Side-chain edits in a nanobody against a ferritin-like protein

The target was a ferritin-like domain-containing protein from an Actinomycetes bacterium. The site was a mainly helical surface, bordered by a loop, that mixed charged, polar and hydrophobic side chains. Nothing was measured experimentally: all structures and binding effects were computational predictions.

Target sequence: MDRRSFVKGTLVAVPGAVVLQSAPAWAQSPGYGSDIDILNYALVAEYFLSEFYRRGKVQMSGKGARYIQSIGDDEDGHIAAITQTIQNLGGSPVQAPGLDYGKALTSQSTFLEFALRFENLFARAYLGAAPAIQNKEILQAAAGIYGVEERHAAIVAQLLGREPEGGVYVGAVNEPTDKATVLKAIEPYLKGAKAATSGAAVTL

Starting nanobody (VHH) sequence: QVQLVESGGGLVQPGRSLRLSCAASGYTISGPRLAWYRQAPGKQRELVASISGVGSTDYADSVKGRFTISRDNGKNTVYLQMNSLKPEDTAVYYCNVYFQDYWGQGTQVTVSS

Structure prediction before any mutation:
Amino acid sequence: MDRRSFVKGTLVAVPGAVVLQSAPAWAQSPGYGSDIDILNYALVAEYFLSEFYRRGKVQMSGKGARYIQSIGDDEDGHIAAITQTIQNLGGSPVQAPGLDYGKALTSQSTFLEFALRFENLFARAYLGAAPAIQNKEILQAAAGIYGVEERHAAIVAQLLGREPEGGVYVGAVNEPTDKATVLKAIEPYLKGAKAATSGAAVTL
Amino acid sequence: QVQLVESGGGLVQPGRSLRLSCAASGYTISGPRLAWYRQAPGKQRELVASISGVGSTDYADSVKGRFTISRDNGKNTVYLQMNSLKPEDTAVYYCNVYFQDYWGQGTQVTVSS
Repeated sequence: MDRRSFVKGTLVAVPGAVVLQSAPAWAQSPGYGSDIDILNYALVAEYFLSEFYRRGKVQMSGKGARYIQSIGDDEDGHIAAITQTIQNLGGSPVQAPGLDYGKALTSQSTFLEFALRFENLFARAYLGAAPAIQNKEILQAAAGIYGVEERHAAIVAQLLGREPEGGVYVGAVNEPTDKATVLKAIEPYLKGAKAATSGAAVTL
Repeated sequence: QVQLVESGGGLVQPGRSLRLSCAASGYTISGPRLAWYRQAPGKQRELVASISGVGSTDYADSVKGRFTISRDNGKNTVYLQMNSLKPEDTAVYYCNVYFQDYWGQGTQVTVSS
């Protein structure tokens, strides 16, 4: 977690080639690896969201069902775009992991509460990875996806009846979440044997 | 570059079956959502079936229980098994990777007595 940057904990020290936890953000992101590794990390998050929305849409009716369908389509679009980008870089896209969302899919309210939680988690995951991205075009694409994930969060929060400040968004600047924290948060939903054989996020 | 080649269409009598194939090259299809669409003369292209990277499927109401989408990642191929065909299923069938603008020629399915 000890990360950095635009979060309200921005550190002040910036010595010459050495920077504290808030150093050039990308230089302070060990464990992210190459741009291909980051894209595969993002790809796991997108598989997670896409399947969550597809399996959970049965909990919705009327206008809410249409919104959830549209959000799920966006996640499928993210999967396709990230897959293409990894291949263009000469990398190998990871396979979708086995997923079991447990009680998150048992009612409309739990589905929507978990949808909001996951959208915020993965939006923060993009923020956490952003400093480690070397290719500026990939960074720009990731920022685009980040913006859409936050709008998804806002729609889900609206379906839950949440207030704008404190319910839909908190403060003027979102906080990043580091890769280790994100992977730990999704680990309960990864099937053990399938996660191991499919190259789950833990092995990325 | 990316090519999708549909095959397996033909002329069949109502109640019969066909299996469509879509072979992909230049794009690895194992993770993205894949879809079959169809377009009858004078109609808009419509989604028939889709399948996710983990195997979750979705079907148009008009084909549920009759059509089955599947994928073979080893052959980089997606399939549509079409059972109990009706004249209303007559169309050109296309496969597609969701949100990619890659379209092949399609394969004609004609259900007629």

Residues were numbered sequentially along each chain, not by an antibody scheme. In the starting model, the binder's CDR1 lay along target Ile79 to Gln87, and its Arg33 formed a salt bridge with target Asp76. CDR2 hydrogen-bonded to target Glu51, while CDR3 met the target helix from Asp73 to Gln84. This design was the first running best, and each candidate was made from and compared with the running best of the time.

1. G31W+F99K+Q100Y was strongly disfavored by the calculation. In the binder, Gly31 had grazed target Tyr47 and Ile79, Phe99 had rested on target Asp73, Asp76 and Gly77, and Gln100 had hydrogen-bonded to the backbone of target Ala80. Although lysine might have suited the aspartates, the candidate could not be placed reliably, and no single edit could be blamed.

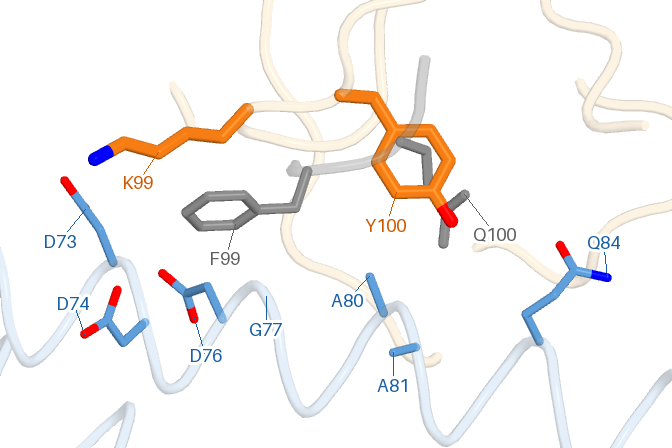
F99K+Q100Y is overlaid on the earlier pose near target Asp73, Asp76 and Ala80, with old side chains gray, new ones orange and target residues blue. These views use one predicted model apiece and draw its polar contacts as dashes; the text goes by what most predictions agree on, which may be fewer bonds.

2. G31L+S56R+F99L had much lower predicted affinity. It removed the binder's Ser56 hydroxyl, which had bonded to target Glu51, and the Phe99 ring, while again enlarging Gly31. No dependable pose emerged to show whether arginine could pair with the glutamate.

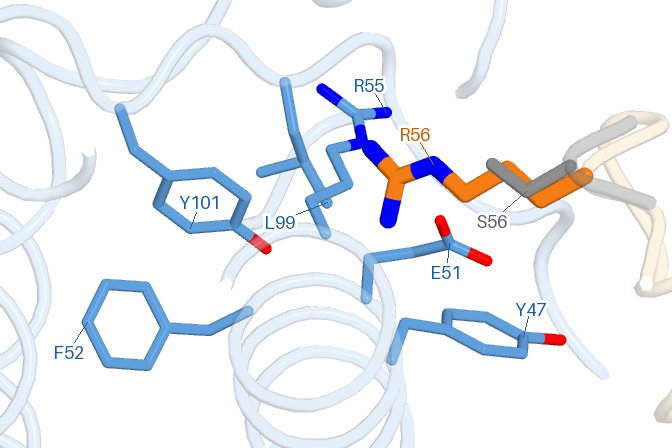
S56R is overlaid on the earlier pose near target Glu51 and Arg55.

3. P32L+V54S+Y98I was expected to be a far weaker binder. Binder Pro32 had sat against target Ile79, Ala80 and Thr83, Val54 against target Glu51 and Ala96, and Tyr98 against target Asp76. The new arrangement was uncertain, but losing the rigid proline may have unsettled CDR1.

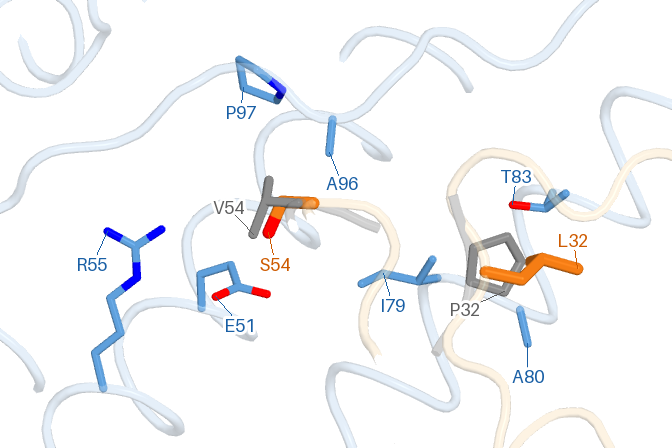
P32L+V54S is superimposed on the earlier pose beside target Glu51, Ile79, Thr83 and Ala96.

4. T28S+G31R was expected to hurt binding severely. Binder Thr28 had hydrogen-bonded to target Gln87 through both backbone and side chain. Since serine retained a hydroxyl, the bulky arginine replacing glycine seemed the likelier cause, though no reliable pose was available to confirm it.

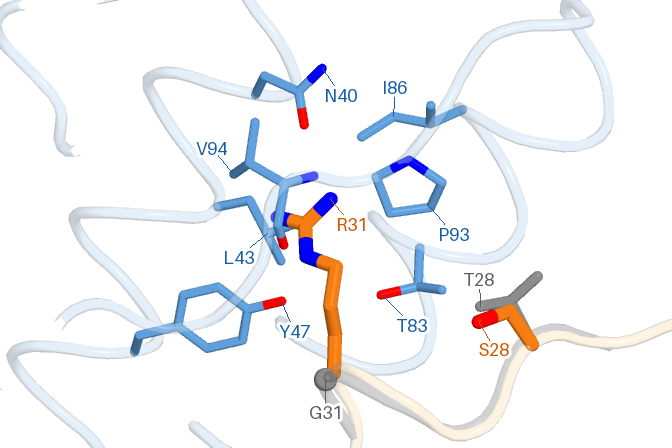
T28S+G31R is overlaid on the earlier pose near target Tyr47, Thr83 and Pro93.

5. Y102W improved the modelled interface and became the running best. This CDR3 position exchanged a hydrogen bond with target Gln84 for packing against the same residue. Binder Phe99 also gained contact with target Asp74, while binder Gln100 lost its bond to the target's Ala80 backbone. The broader indole surface may have outweighed the lost polar contacts.

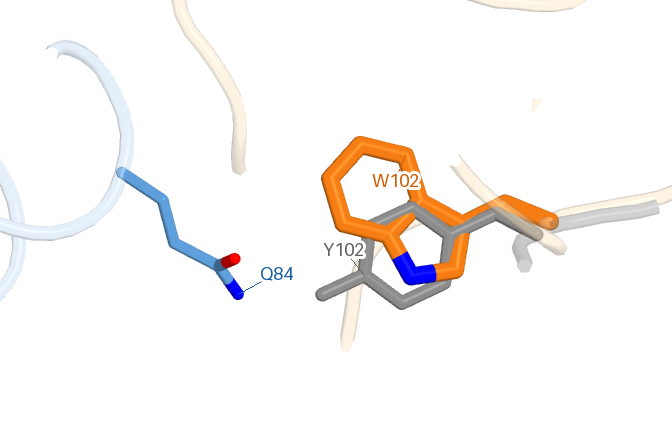
Y102W is shown beside target Gln84.

6. F99H left predicted affinity about the same and was not retained. The binder's phenylalanine had contacted target Asp73, Asp74 and Gly77, whereas histidine lay only against Asp73. A more polar ring in these acidic surroundings perhaps offset the reduced packing.

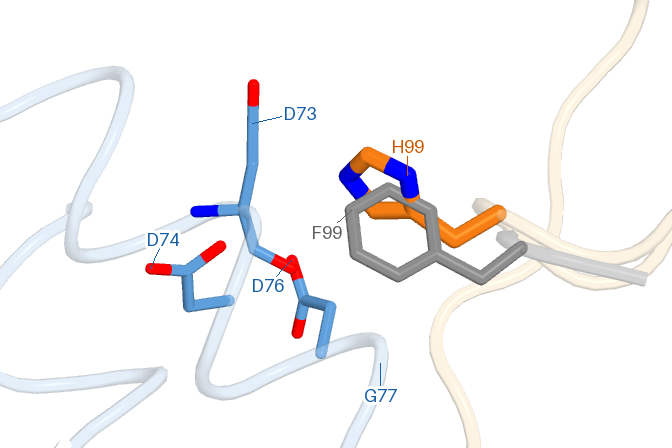
F99H is shown with target Asp73, Asp74, Asp76 and Gly77.

7. V54A+Y98R+F99H was favored by the calculation, and all three edits were carried forward. Binder Arg98 formed a salt bridge with target Asp73, replacing the tyrosine's contact with target Asp76. Binder His99 now hydrogen-bonded to the backbone and side chain of Asp73 and also lay against target Asp76 and Gly77. In CDR2, Ala54 kept contact with target Glu51 but not Ala96. Histidine alone had been neutral, so the gain apparently required its companions, plausibly through a better match to the acidic patch.

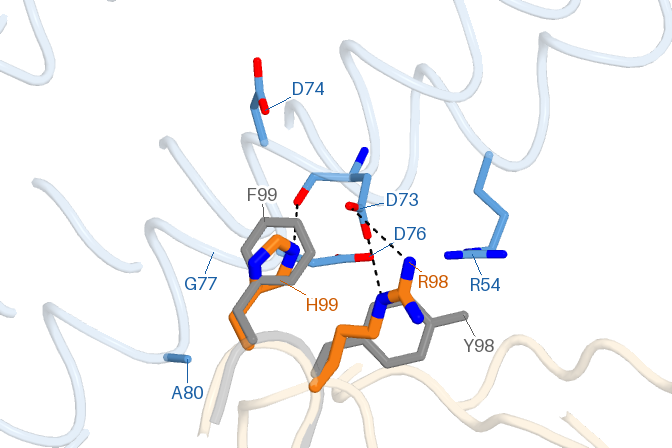
Y98R+F99H is shown with target Asp73, Asp76 and Gly77.

8. P32L+R98N made the modelled interface deteriorate sharply, leaving no trustworthy pose. Asparagine removed the binder charge that had paired with target Asp73, and leucine replaced the proline seated on target Ile79, Ala80 and Thr83. Either loss could have been responsible, although both candidates containing Leu32 had fared poorly.

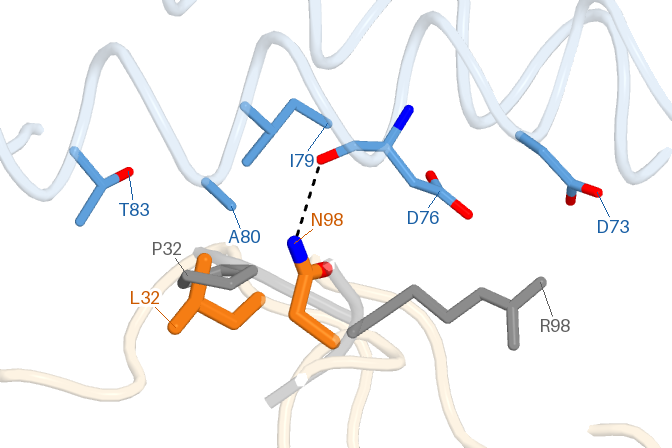
P32L+R98N is shown near target Asp73, Ile79, Ala80 and Thr83.

9. R33P+S56D was heavily disfavored by the calculation. Binder Pro33 touched target Ile79 but gave up the salt bridge to target Asp76. Binder Asp56 paired with target Arg55, yet brought a negative charge close to target Glu51, which lost its contacts with binder Ser52 and Ala54. Binder Arg98 switched from target Asp73 to Asp76, near the target's positive Arg54. Charge repulsion and proline's backbone constraint were both plausible causes.

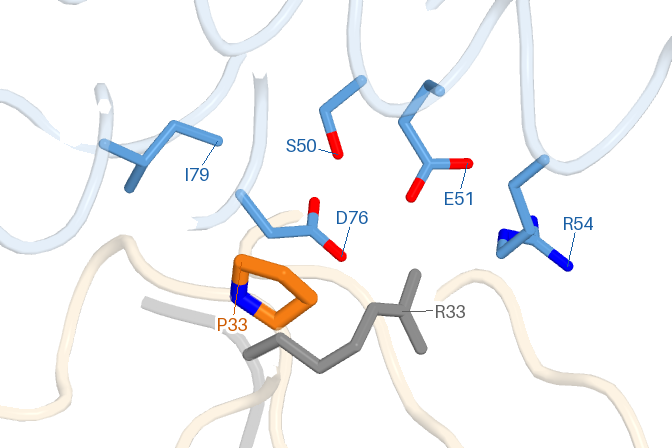
R33P is shown with target Arg54, Asp76 and Ile79.

10. S30I+R33A gave higher predicted affinity and became the running best. Binder Ser30 had scarcely reached target Gln95, whereas Ile30 packed against both Pro93 and Gln95 in the target loop. Binder Ala33 made no stable contact, shedding the salt bridge to target Asp76 but also a likely repulsion from target Arg54. Binder Tyr27 moved its hydrogen bond from target Ala80 to Thr83 and leaned on target Gln87, which lost its bond to the binder's Thr28 side chain. Added packing, charge relief or both may have helped.

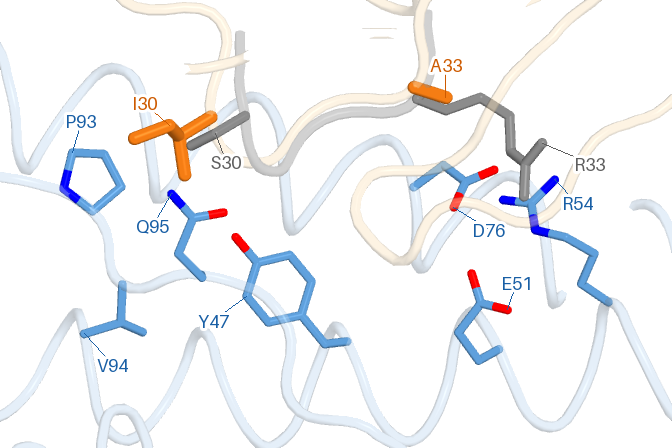
S30I+R33A is shown with target Arg54, Asp76, Pro93 and Gln95.

11. S56Y+D58S was expected to be a much weaker binder. Binder Ser56 had bonded to target Glu51, while binder Asp58 had only brushed target Arg54 and Lys57. Tyrosine may have been too large to take over the serine's role, but the candidate's placement was too uncertain to tell.

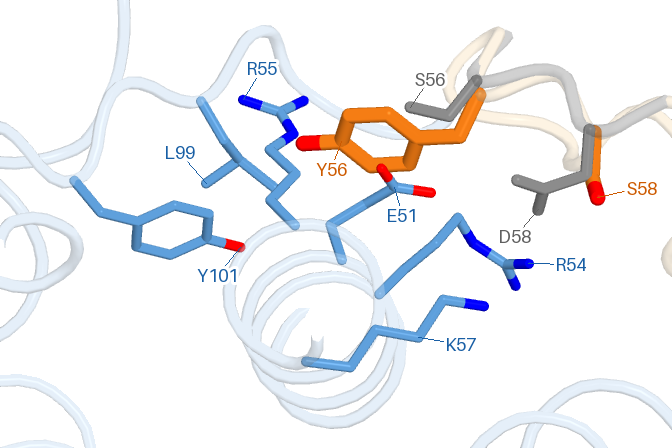
S56Y+D58S is overlaid on the earlier pose near target Glu51, Arg54 and Lys57.

12. With G31N+S52K, predicted affinity was far lower. Binder Ser52 had hydrogen-bonded to target Glu51 and touched target Arg54, so lysine there would have faced a like charge as well as an opposite one. The binder also lost Gly31 again, and without a credible pose the cause remained open.

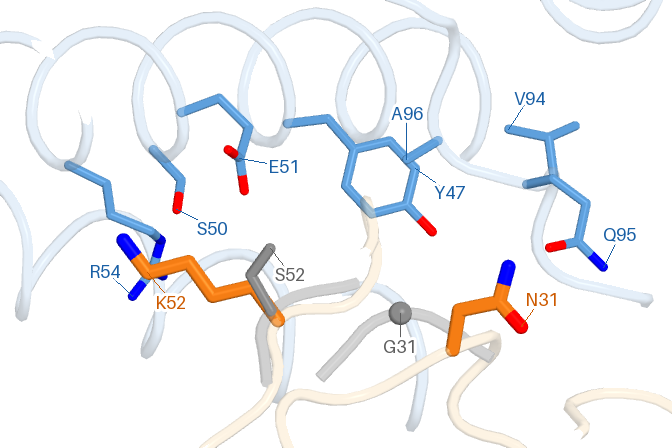
G31N+S52K is superimposed on the earlier pose beside target Tyr47, Glu51 and Arg54.

13. T28S+S52L+W102Y was expected to be a stronger binder and became the running best. Binder Leu52 gave up the serine's hydrogen bond and packed against target Glu51 and Arg54, presumably along their aliphatic portions. Around it, the backbones of binder Gly55 and Ser56 gained bonds to Glu51, and binder Ser50 gained one to Arg54. Binder Ser28 kept the backbone bond to target Gln87, and the restored Tyr102 bonded to target Gln84. Binder Tyr27 and Gln100 lost bonds to target Thr83 and Gln84, respectively. A better-seated CDR2 was a plausible explanation, though no edit was isolated.

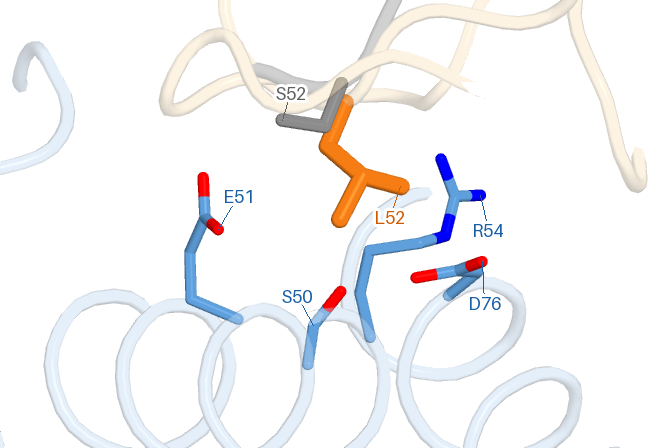
S52L is shown with target Ser50, Glu51, Arg54 and Asp76.

14. Y27R+G55S+Y102F was strongly disfavored by the calculation and yielded no reliable pose. The binder lost the Tyr27 ring that had rested on target Gln87 and the Tyr102 hydroxyl that had bonded to target Gln84. Replacing its Gly55 may also have disturbed the backbone shape that engaged target Glu51.

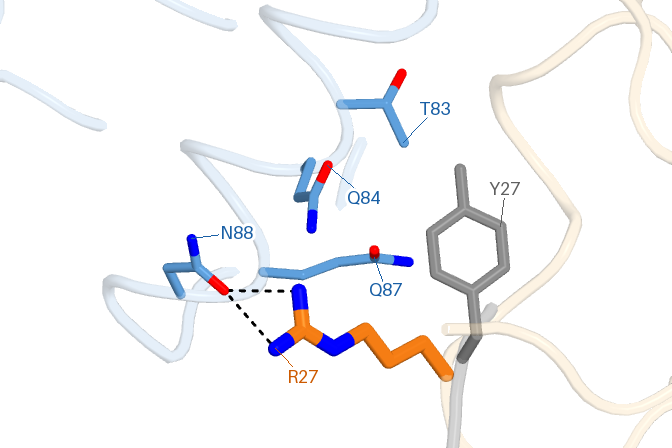
Y27R is shown near target Thr83, Gln84, Gln87 and Asn88.

15. With I30L+G55R, the modelled interface deteriorated greatly. Leucine kept the hydrophobic character of binder Ile30, which had contacted target Pro93 and Gln95, but altered its branching. Arginine was the more drastic edit, replacing the glycine bonded to target Glu51. It was therefore the likelier cause, although the new contacts could not be established.

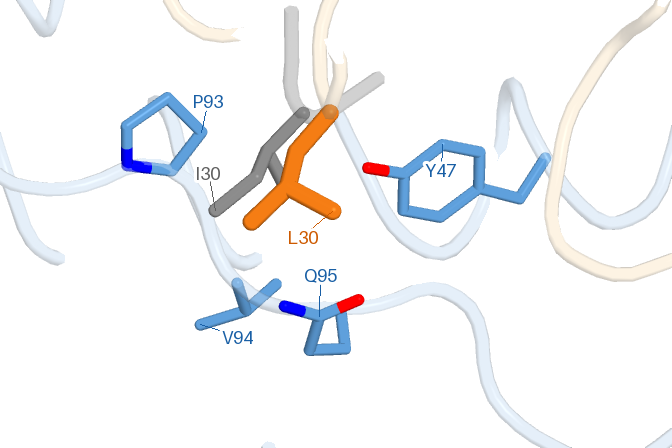
I30L is overlaid on the earlier pose near target Pro93, Val94 and Gln95.

16. G31L+S50I+Y102V was expected to hurt binding greatly. It removed the hydroxyls through which binder Ser50 and Tyr102 had bonded to target Arg54 and Gln84. It also added bulk where binder Gly31 had skimmed target Tyr47, Ile79 and Thr83. No settled pose emerged to distinguish these effects.

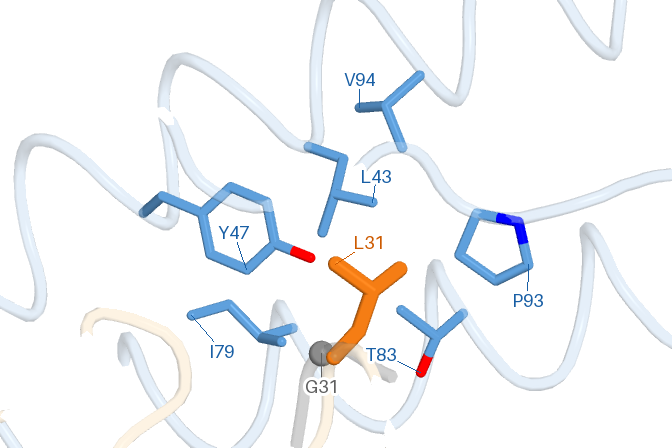
G31L is overlaid on the earlier pose near target Tyr47, Ile79 and Thr83.

Candidate 13 was the best overall, with a confidently modelled interface and much higher predicted affinity than the start. Its net edits were T28S+S30I+R33A+S52L+V54A+Y98R+F99H.

Final sequence: QVQLVESGGGLVQPGRSLRLSCAASGYSIIGPALAWYRQAPGKQRELVASILGAGSTDYADSVKGRFTISRDNGKNTVYLQMNSLKPEDTAVYYCNVRHQDYWGQGTQVTVSS

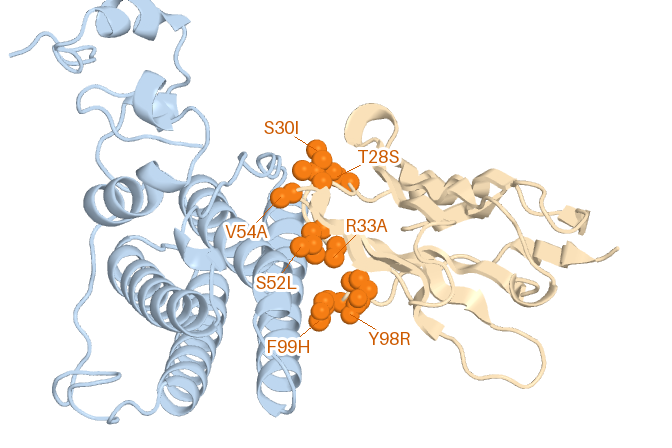
The final complex is shown with the target pale blue, the binder pale orange and side chains differing from the start as orange spheres.

Overall, the predictions favored a binder that engaged the target through all three loops. In CDR3, they favored positive Arg98 together with hydrogen-bonding His99 at target Asp73, and tyrosine or tryptophan at position 102 beside target Gln84. In CDR1, hydrophobic Ile30 met target Pro93 and Gln95, Pro32 lay on target Ala80 and Thr83, and Tyr27 and the Ser28 backbone held target Gln87; alanine sufficed at position 33. In CDR2, the favored arrangement surrounded Leu52 with small hydrogen-bonding residues, Ser50, Gly55 and Ser56, against target Glu51 and Arg54, while binder Asp58 paired with target Lys57.

The predictions disfavored every candidate that replaced binder Gly31, Pro32 or Gly55, or put a bulky or charged residue at position 56. Those edits always came with others, so the case for avoiding them rested on recurring patterns rather than isolated tests.